The target is a tetratricopeptide repeat protein from Nostoc.

Target sequence: MAIRLTDTPKVPTLTAEDFFNQGLDKQKKGDLQGAITAYTEAIRLNPNFAPAYYNRGVVRTELGDKKGAITDLQQAADIFKQQGKIEDYQKALEIINQLQK

Starting nanobody, numbered sequentially along its chain: EVQLVESGGGLVQTGGSLRLSCTASGSISSFLNMGWYRQVPGTQYELVAGIIVASYKTYEDSVKGRFTISRDNAKNTLYLQMNSLKPEDTGMYYCAGLLLLTFKTSWGQGTQVTVSS

Modelled complex:
């Protein structure tokens, strides 16, 4: 028997991960502004959610907002470092370096 | 340009397993994000699983606990281990990645997964 949401409210409550996944779908479809909105909602629900900052920075790069992108990528890098996620931290720094050339 | 090529699809019975592979023509570390998408004919693509940056993995709710995404940088390959397969998992599975240098998405050609009752 498939597991159901047996106690769901009349309207499902979306998580930071749900909004992040919406952002990924919008980005793939080329809806870059919609992606930023979705990642921003993910960040509002979980301000320590480094992947959402990271991807919002990537989308801002595509839109030509270099300063906004670097701010987001720096926030992602800081969170990754605090979490001990060194490979993720180094990747975020690599992108910042590319943007500053 | 880095190309992505999927393999490992096929016909499998309900409850079975498949392992999809996605091999990059260049270094897989050239990608900022990578993931697997699927499409049932006549429907929109949906994200199945993704690796964000280097380690953050995300999964669509219906596959959580059954599917595992992983990456082997030495083999330039992204994997999707699919266990406890259901007929609703049937579809064309695509590998996709966002390239660091161009910020454009590279897509594979797809591999068909068919799950029979």
């Amino acid at each position: 028997m498939a597991i159901r949401l047996t106690d769901t409210p009349k309207v499902p409550t979306l998580t930071a991960e749900d909004f992040f996944n919406q952002g990924l779908d919008k980005q793939k479809k080329g809806d870059l502004q919609g992606a930023i909105t979705a990642y921003t909602e993910a960040i509002r629900l979980n301000p320590n959610f480094a992947p959402a900052y990271y991807n919002r920075g990537v989308v801002r790069t595509e839109l030509g907002d270099k300063k906004g992108a670097i701010t987001d990528l720096q926030q992602a890098a800081d969170i990754f470092k605090q979490q001990g996620k060194i490979e993720d931290y180094q990747k975020a720094l690599e992108i910042i370096n590319q943007l500053q050339k | 340009e880095v190309q992505l090529v999927e393999s490992g699809g096929g016909l499998v019975q309900t409850g079975g397993s498949l392992r999809l592979s996605c091999t990059a023509s260049g270094s897989i570390s050239s990608f900022l994000n990578m993931g697997w998408y699927r499409q049932v004919p006549g429907t929109q693509y949906e994200l199945v699983a993704g690796i964000i940056v280097a380690s953050y993995k995300t999964y669509e709710d219906s596959v959580k606990g059954r599917f595992t995404i992983s990456r082997d940088n030495a083999k330039n390959t992204l994997y999707l281990q699919m266990n406890s397969l259901k007929p609703e998992d049937t579809g064309m599975y695509y590998c996709a990645g966002l390239l660091l240098l161009t910020f454009k998405t590279s897509w594979g050609q797809g591999t068909q997964v068919t799950v029979s009752s």

All structures and binding effects described here come from computation rather than measurement.

## Trial 1: V53A and S55T

In the binder's CDR2 loop, V53 rests against the target's Y54, F80, D88 and K91, while S55 hydrogen bonds to D88. Do V53A and S55T affect binding?

They seem to: predicted binding improves greatly, and both edits are carried forward. Alanine keeps all of valine's partners except K91, and threonine keeps serine's hydrogen bonds while also packing against D88. A less crowded position 53 or threonine's extra methyl group could be responsible.

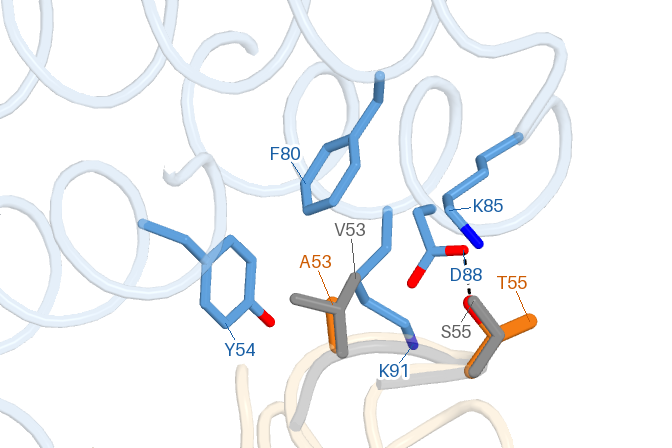
V53A and S55T beside the target's Y54, F80, D88 and K91, with old side chains gray, new ones orange and target residues blue. These views use one predicted model apiece and draw its polar contacts as dashes; the discussion ignores those that don't recur across predictions.

## Trial 2: A54T and L100V

The binder's A54 sits against the target's E87 and D88, its backbone bonding to D88. In CDR3, L100 touches the target's I95. With A54T and L100V, is binding more or less avid than in the best design so far?

Far less avid, by prediction, and no reliable pose emerges. Threonine may crowd a close backbone contact, or valine may be too short to reach its partner.

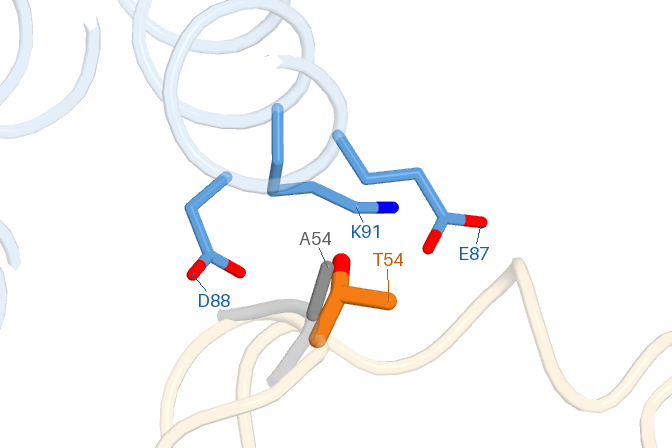
A54T near the target's E87, D88 and K91.

## Trial 3: F103A

F103, in the binder's CDR3, lies against the target's V58 and T61. Does F103A make a stronger binder, a weaker one, or no difference?

A weaker one, the prediction says. Alanine holds no lasting contact with the target, and a new contact between the binder's L100 and the target's Q98 doesn't compensate. The ring probably covers nonpolar helix surface that a methyl group cannot reach.

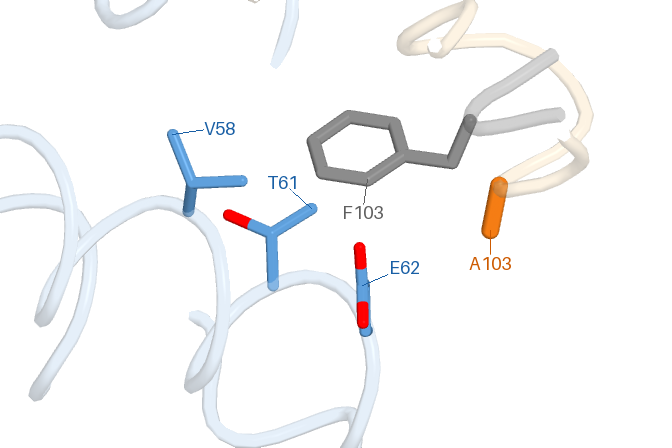
F103A with the target's V58, T61 and E62.

## Trial 4: S29A and A53K

The backbone of the binder's S29, in CDR1, hydrogen bonds to the target's K91, and A53 nestles against the target's Y54, F80 and D88. Would binding suffer with S29A and A53K?

Yes, it is predicted to suffer badly, and the binder's placement becomes uncertain. Lysine is the likelier culprit, since it puts a long, charged chain into a snug, partly aromatic site, though S29A may contribute.

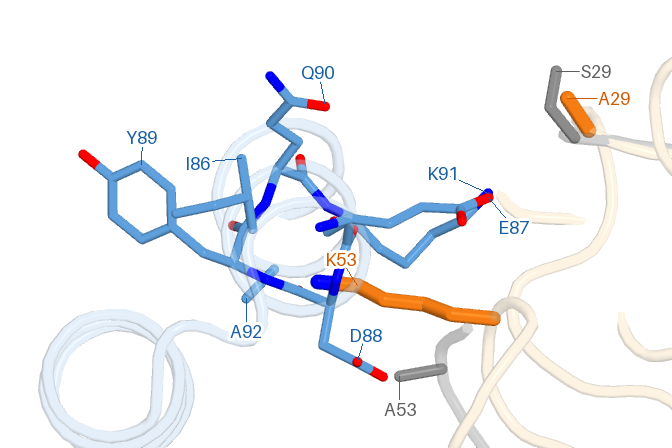
A53K and S29A laid onto the earlier design's pose, near the target's E87, D88 and K91.

## Trial 5: T58V

The binder's T58, in CDR2, hydrogen bonds to the target's N21. Is T58V good or bad for binding?

Good, according to the prediction, and it joins the best design so far. Valine gives up the hydrogen bond and packs against the target's F20 and L24. It has nearly threonine's shape, with a methyl in place of the hydroxyl, which likely suits these greasy neighbours better. The binder's L100 and F103 also pick up the target's E94 and I95, respectively.

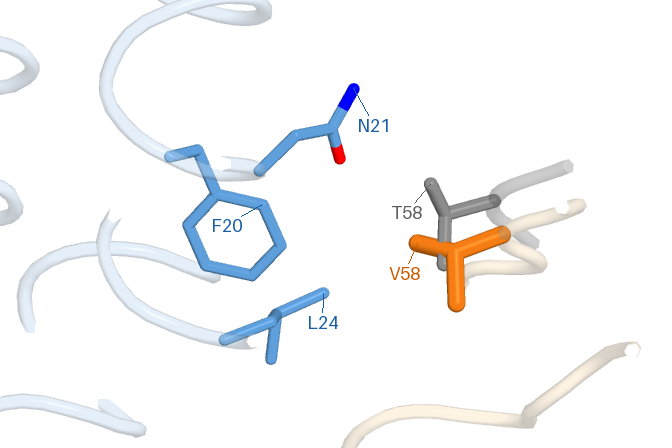
The binder's T58V beside the target's F20, N21 and L24.

## Trial 6: F31Y and A53I

The binder's F31, in CDR1, makes a backbone hydrogen bond to the target's K91, and A53 meets the target's Y54, F80 and D88. Do F31Y and A53I change binding?

Apparently so: modelled binding weakens. Tyrosine only grazes K91. Isoleucine adds contacts with the target's K91 and A92, but the binder's L32 loses its backbone bond to Y54, while its neighbour N33 gains contact there. The extra bulk may be nudging CDR1 out of place, so more contacts need not mean a better fit.

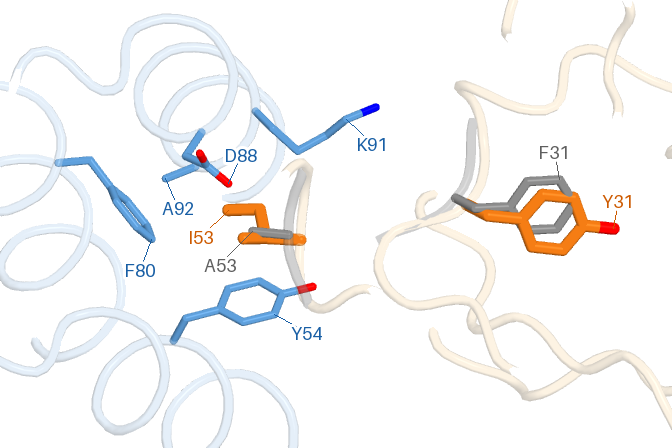
A53I and F31Y with the target's Y54, F80, D88, K91 and A92.

## Trial 7: S29K and I52R

The binder's S29 bonds to the target's K91 through its backbone, and I52, in CDR2, leans on the target's F20 and Y54. Do S29K and I52R make binding more or less avid?

Less avid, as modelled. Lysine keeps the backbone bond, but arginine leaves both aromatic rings for the target's L24 and N55. The binder's N33 loses its bond to N55, and framework residues R71 and N73 lose theirs to the target's E87. A long, charged side chain probably fits this nonpolar patch poorly.

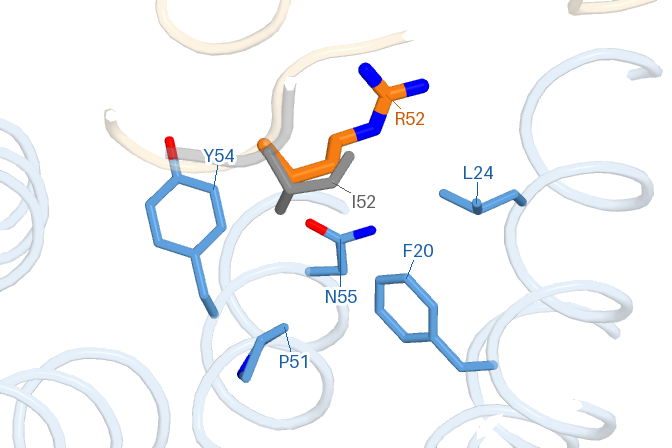
I52R among the target's F20, L24, Y54 and N55.

## Trial 8: S29Q and Y56D

The binder's Y56, in CDR2, packs against the target's F20, F49 and P51, while S29 has its backbone bond to the target's K91. Where do S29Q and Y56D land: stronger, weaker or unchanged?

Much weaker in the prediction, with no trustworthy arrangement of the complex. Aspartate is short and charged, so it likely cannot replace a ring lying against phenylalanines and a proline. The part played by S29Q is unknown.

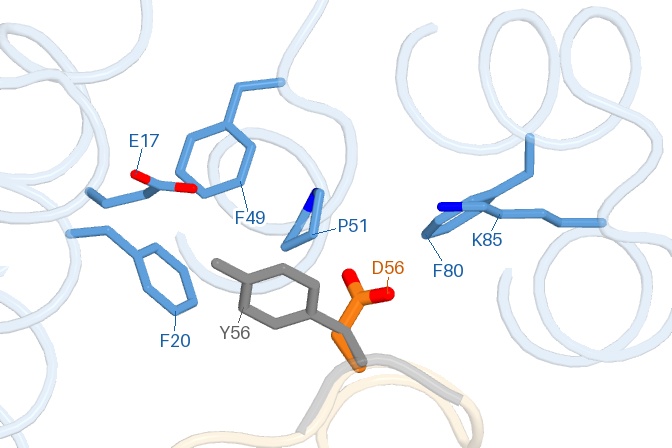
Y56D laid onto the earlier design's pose, near the target's F20, F49 and P51.

## Trial 9: Y56I and L100A

The binder's Y56 covers the target's F20, F49 and P51, and L100 lies along the target's E94, I95 and Q98. Would Y56I and L100A hurt binding?

Yes, predicted binding drops sharply. Isoleucine keeps P51 but trades both phenylalanines for the target's F80 and D88, and alanine only brushes Q98. The binder's A53 also loses F80. Both new residues are nonpolar, which suggests that size and shape matter at one or both sites.

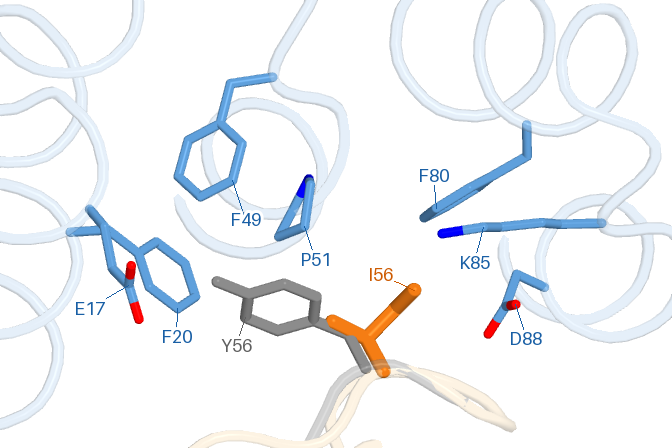
Y56I with the target's F20, F49, P51, F80 and D88.

## Trial 10: L32I and L100I

In CDR1, the binder's L32 touches the target's I95 and makes a backbone bond to the target's Y54. The binder's L100 contacts E94, I95 and Q98. Are L32I and L100I good or bad for binding?

Good: computed binding improves, and both edits enter the best design so far. All those contacts survive, I32 now also packs against Y54, and the backbone of the binder's L101 bonds to Q98. Isoleucine branches closer to the backbone than leucine, which may refine the fit at either position without adding bulk.

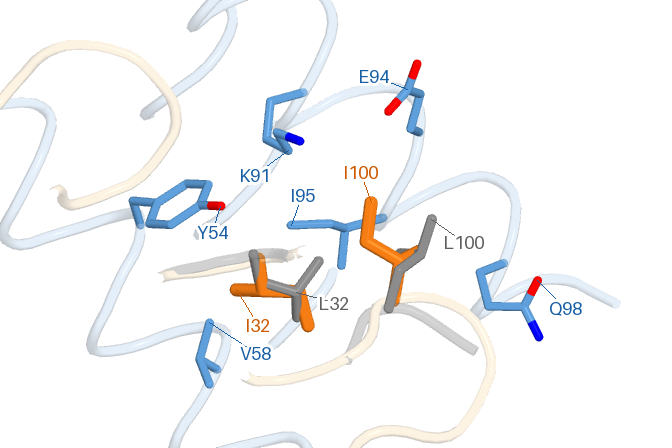
L32I and L100I with the target's Y54, E94, I95 and Q98.

## Trial 11: I52Y and Y56E

The binder's I52 contacts the target's F20 and Y54, and Y56 contacts F20, F49 and P51. Do I52Y and Y56E have any effect on binding?

They appear to: predicted binding falls steeply. The new tyrosine holds only F20. Glutamate abandons the old patch for the target's F80 and K85, forming a salt bridge with K85 but coming close to the like-charged D88. That bridge seems a poor trade for the lost aromatic packing.

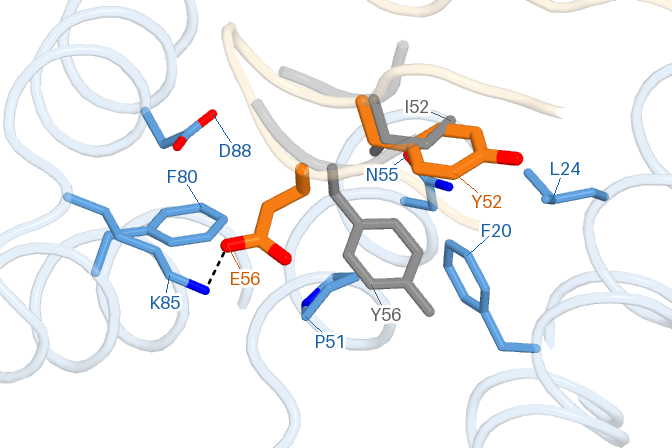
Y56E and I52Y with the target's F20, F80, K85 and D88.

## Trial 12: A54P

The binder's A54 packs against the target's E87 and D88 and makes a backbone hydrogen bond to D88. Is the A54P variant more or less avid than the best design so far?

It is expected to be less avid. Proline keeps the packing and adds the target's K91, but the bond to D88 disappears, probably because proline has no backbone NH to donate. The binder's F31, N33 and N73 lose hydrogen bonds too, suggesting that the disturbance spreads.

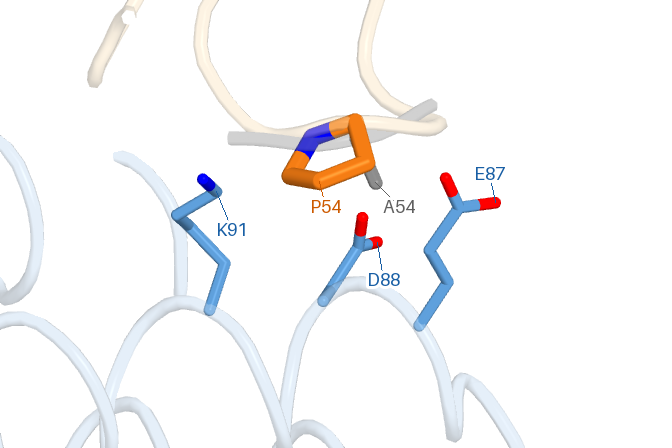
A54P beside the target's E87, D88 and K91.

## Trial 13: N33P and A53E

The binder's N33, in CDR1, hydrogen bonds to the target's N55, and A53 sits against the target's Y54, F80 and D88. Do N33P and A53E give a stronger binder, a weaker one, or no change?

A far weaker one by prediction, and its position on the target is unresolved. Proline cannot make asparagine's side-chain bond and may distort the loop, while glutamate would put a negative charge beside D88. Either could be enough.

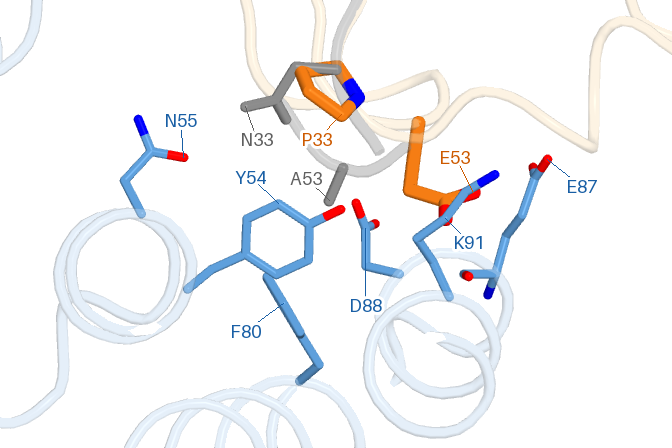
A53E and N33P laid onto the earlier design's pose, near the target's Y54, N55, F80 and D88.

## Trial 14: A54R and F103Q

The binder's A54 lies close against the target's E87 and D88, and F103 now spans the target's T61, I95 and L99. Would binding suffer from A54R and F103Q?

Yes, the predicted loss is large. The binder shifts: arginine forms a salt bridge with the target's E94, glutamine keeps only T61, and CDR1 loses its backbone bonds to the target's K91 and Y54. Arginine may be too big for alanine's spot despite the acidic neighbours, and glutamine likely makes a poor substitute for the nonpolar ring.

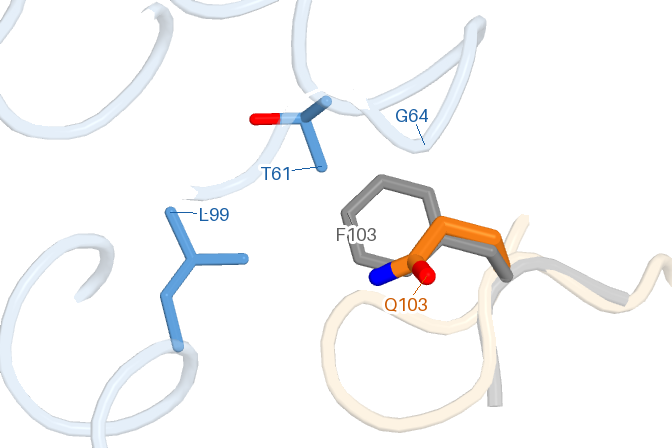
F103Q with the target's T61, G64 and L99, the old binder laid onto the new pose.

## Trial 15: F31Y and I100F

The binder's F31 bonds through its backbone to the target's K91, and I100 rests on the target's E94, I95 and Q98. Good or bad for binding: F31Y with I100F?

Bad, in the prediction. Both new residues keep the same partners, so the contacts don't explain the decline. F31Y has now appeared in two weaker variants, but never alone.

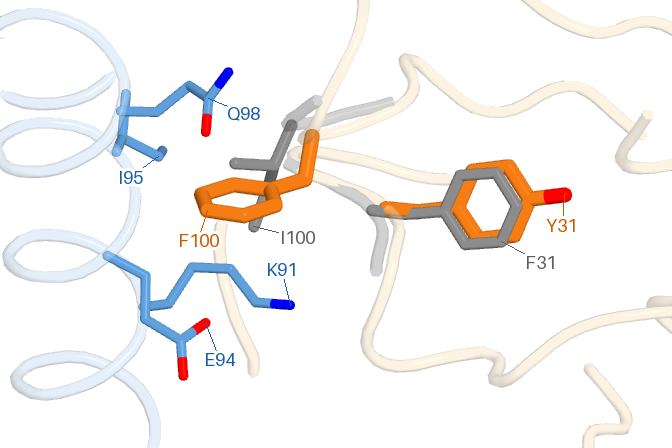
I100F and F31Y with the target's K91, E94, I95 and Q98.

## Trial 16: S29E and A53D

The binder's S29 has a backbone bond to the target's K91, and A53 is tucked against the target's Y54, F80 and D88. Do S29E and A53D alter binding?

It seems so: modelled binding weakens greatly, and no convincing pose is found. Aspartate would bury a charge next to the target's own D88. That fits the results with lysine and glutamate at position 53, although each came with a second edit.

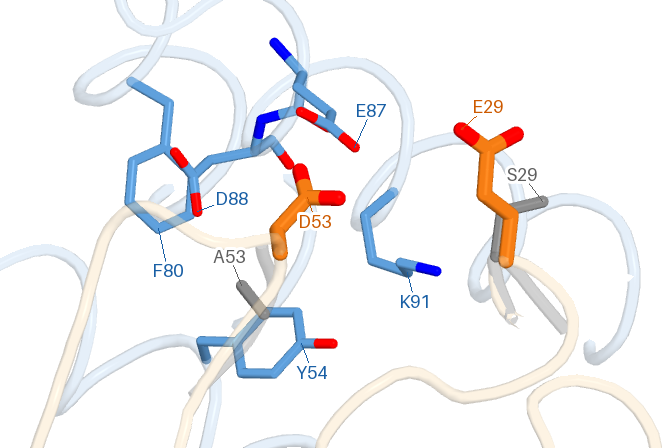
A53D and S29E laid onto the earlier design's pose, near the target's Y54, F80, D88 and K91.

## Trial 17: T55H and I100Q

The binder's T55 packs against the target's D88 and bonds to it through both backbone and side chain. I100 lies on the target's E94, I95 and Q98. Do T55H and I100Q make the binder more or less avid?

Much less avid, by computation. Histidine keeps the backbone bond but turns its side-chain bond to the target's E87. Glutamine bonds to the target's K91 and Q98 and still touches I95, while the binder's L101 loses its bond to Q98. These new polar contacts probably fail to repay the lost grip on D88 or the reduced nonpolar packing.

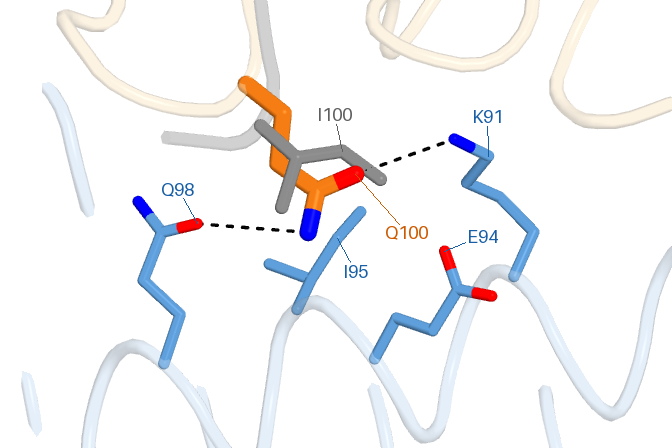
I100Q with the target's K91, E94, I95 and Q98.

## What this target wants

The best design overall comes from trial 10 and carries L32I, V53A, S55T, T58V and L100I. It is predicted to bind far better than the starting nanobody, with a confidently modelled interface.

Final sequence: EVQLVESGGGLVQTGGSLRLSCTASGSISSFINMGWYRQVPGTQYELVAGIIAATYKVYEDSVKGRFTISRDNAKNTLYLQMNSLKPEDTGMYYCAGLLILTFKTSWGQGTQVTVSS

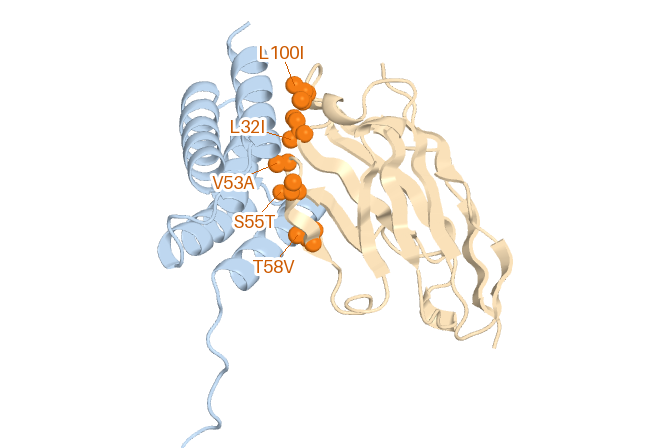
The whole final complex, with the target pale blue, the binder pale orange and the side chains that differ from the start as orange spheres.

The predictions favor a compact CDR2 around the target's D88. That means alanine at binder position 53, a small residue with a free backbone NH at 54, and threonine at 55 to bond through both backbone and side chain. Beside this, they favor nonpolar cover for the target's F20, L24, F49, P51 and Y54, supplied by the binder's I52, V58 and the ring of Y56.

Along the target's last helix, they favor isoleucine at binder positions 32 and 100, both against I95, and a large nonpolar ring at 103. The best design also keeps its CDR1 hydrogen bonds to the target's K91, Y54 and N55, and its framework links from R71 and N73 to the target's E87.

The predictions argue against bulk or charge at binder positions 53 and 54, proline at 54, removing the ring at 56 or 103, and trading nonpolar packing for a new salt bridge. Only T58V, F103A and A54P were tried alone, so the other preferences are inferred from paired edits. Every predicted gain comes from conservative edits that add or remove little.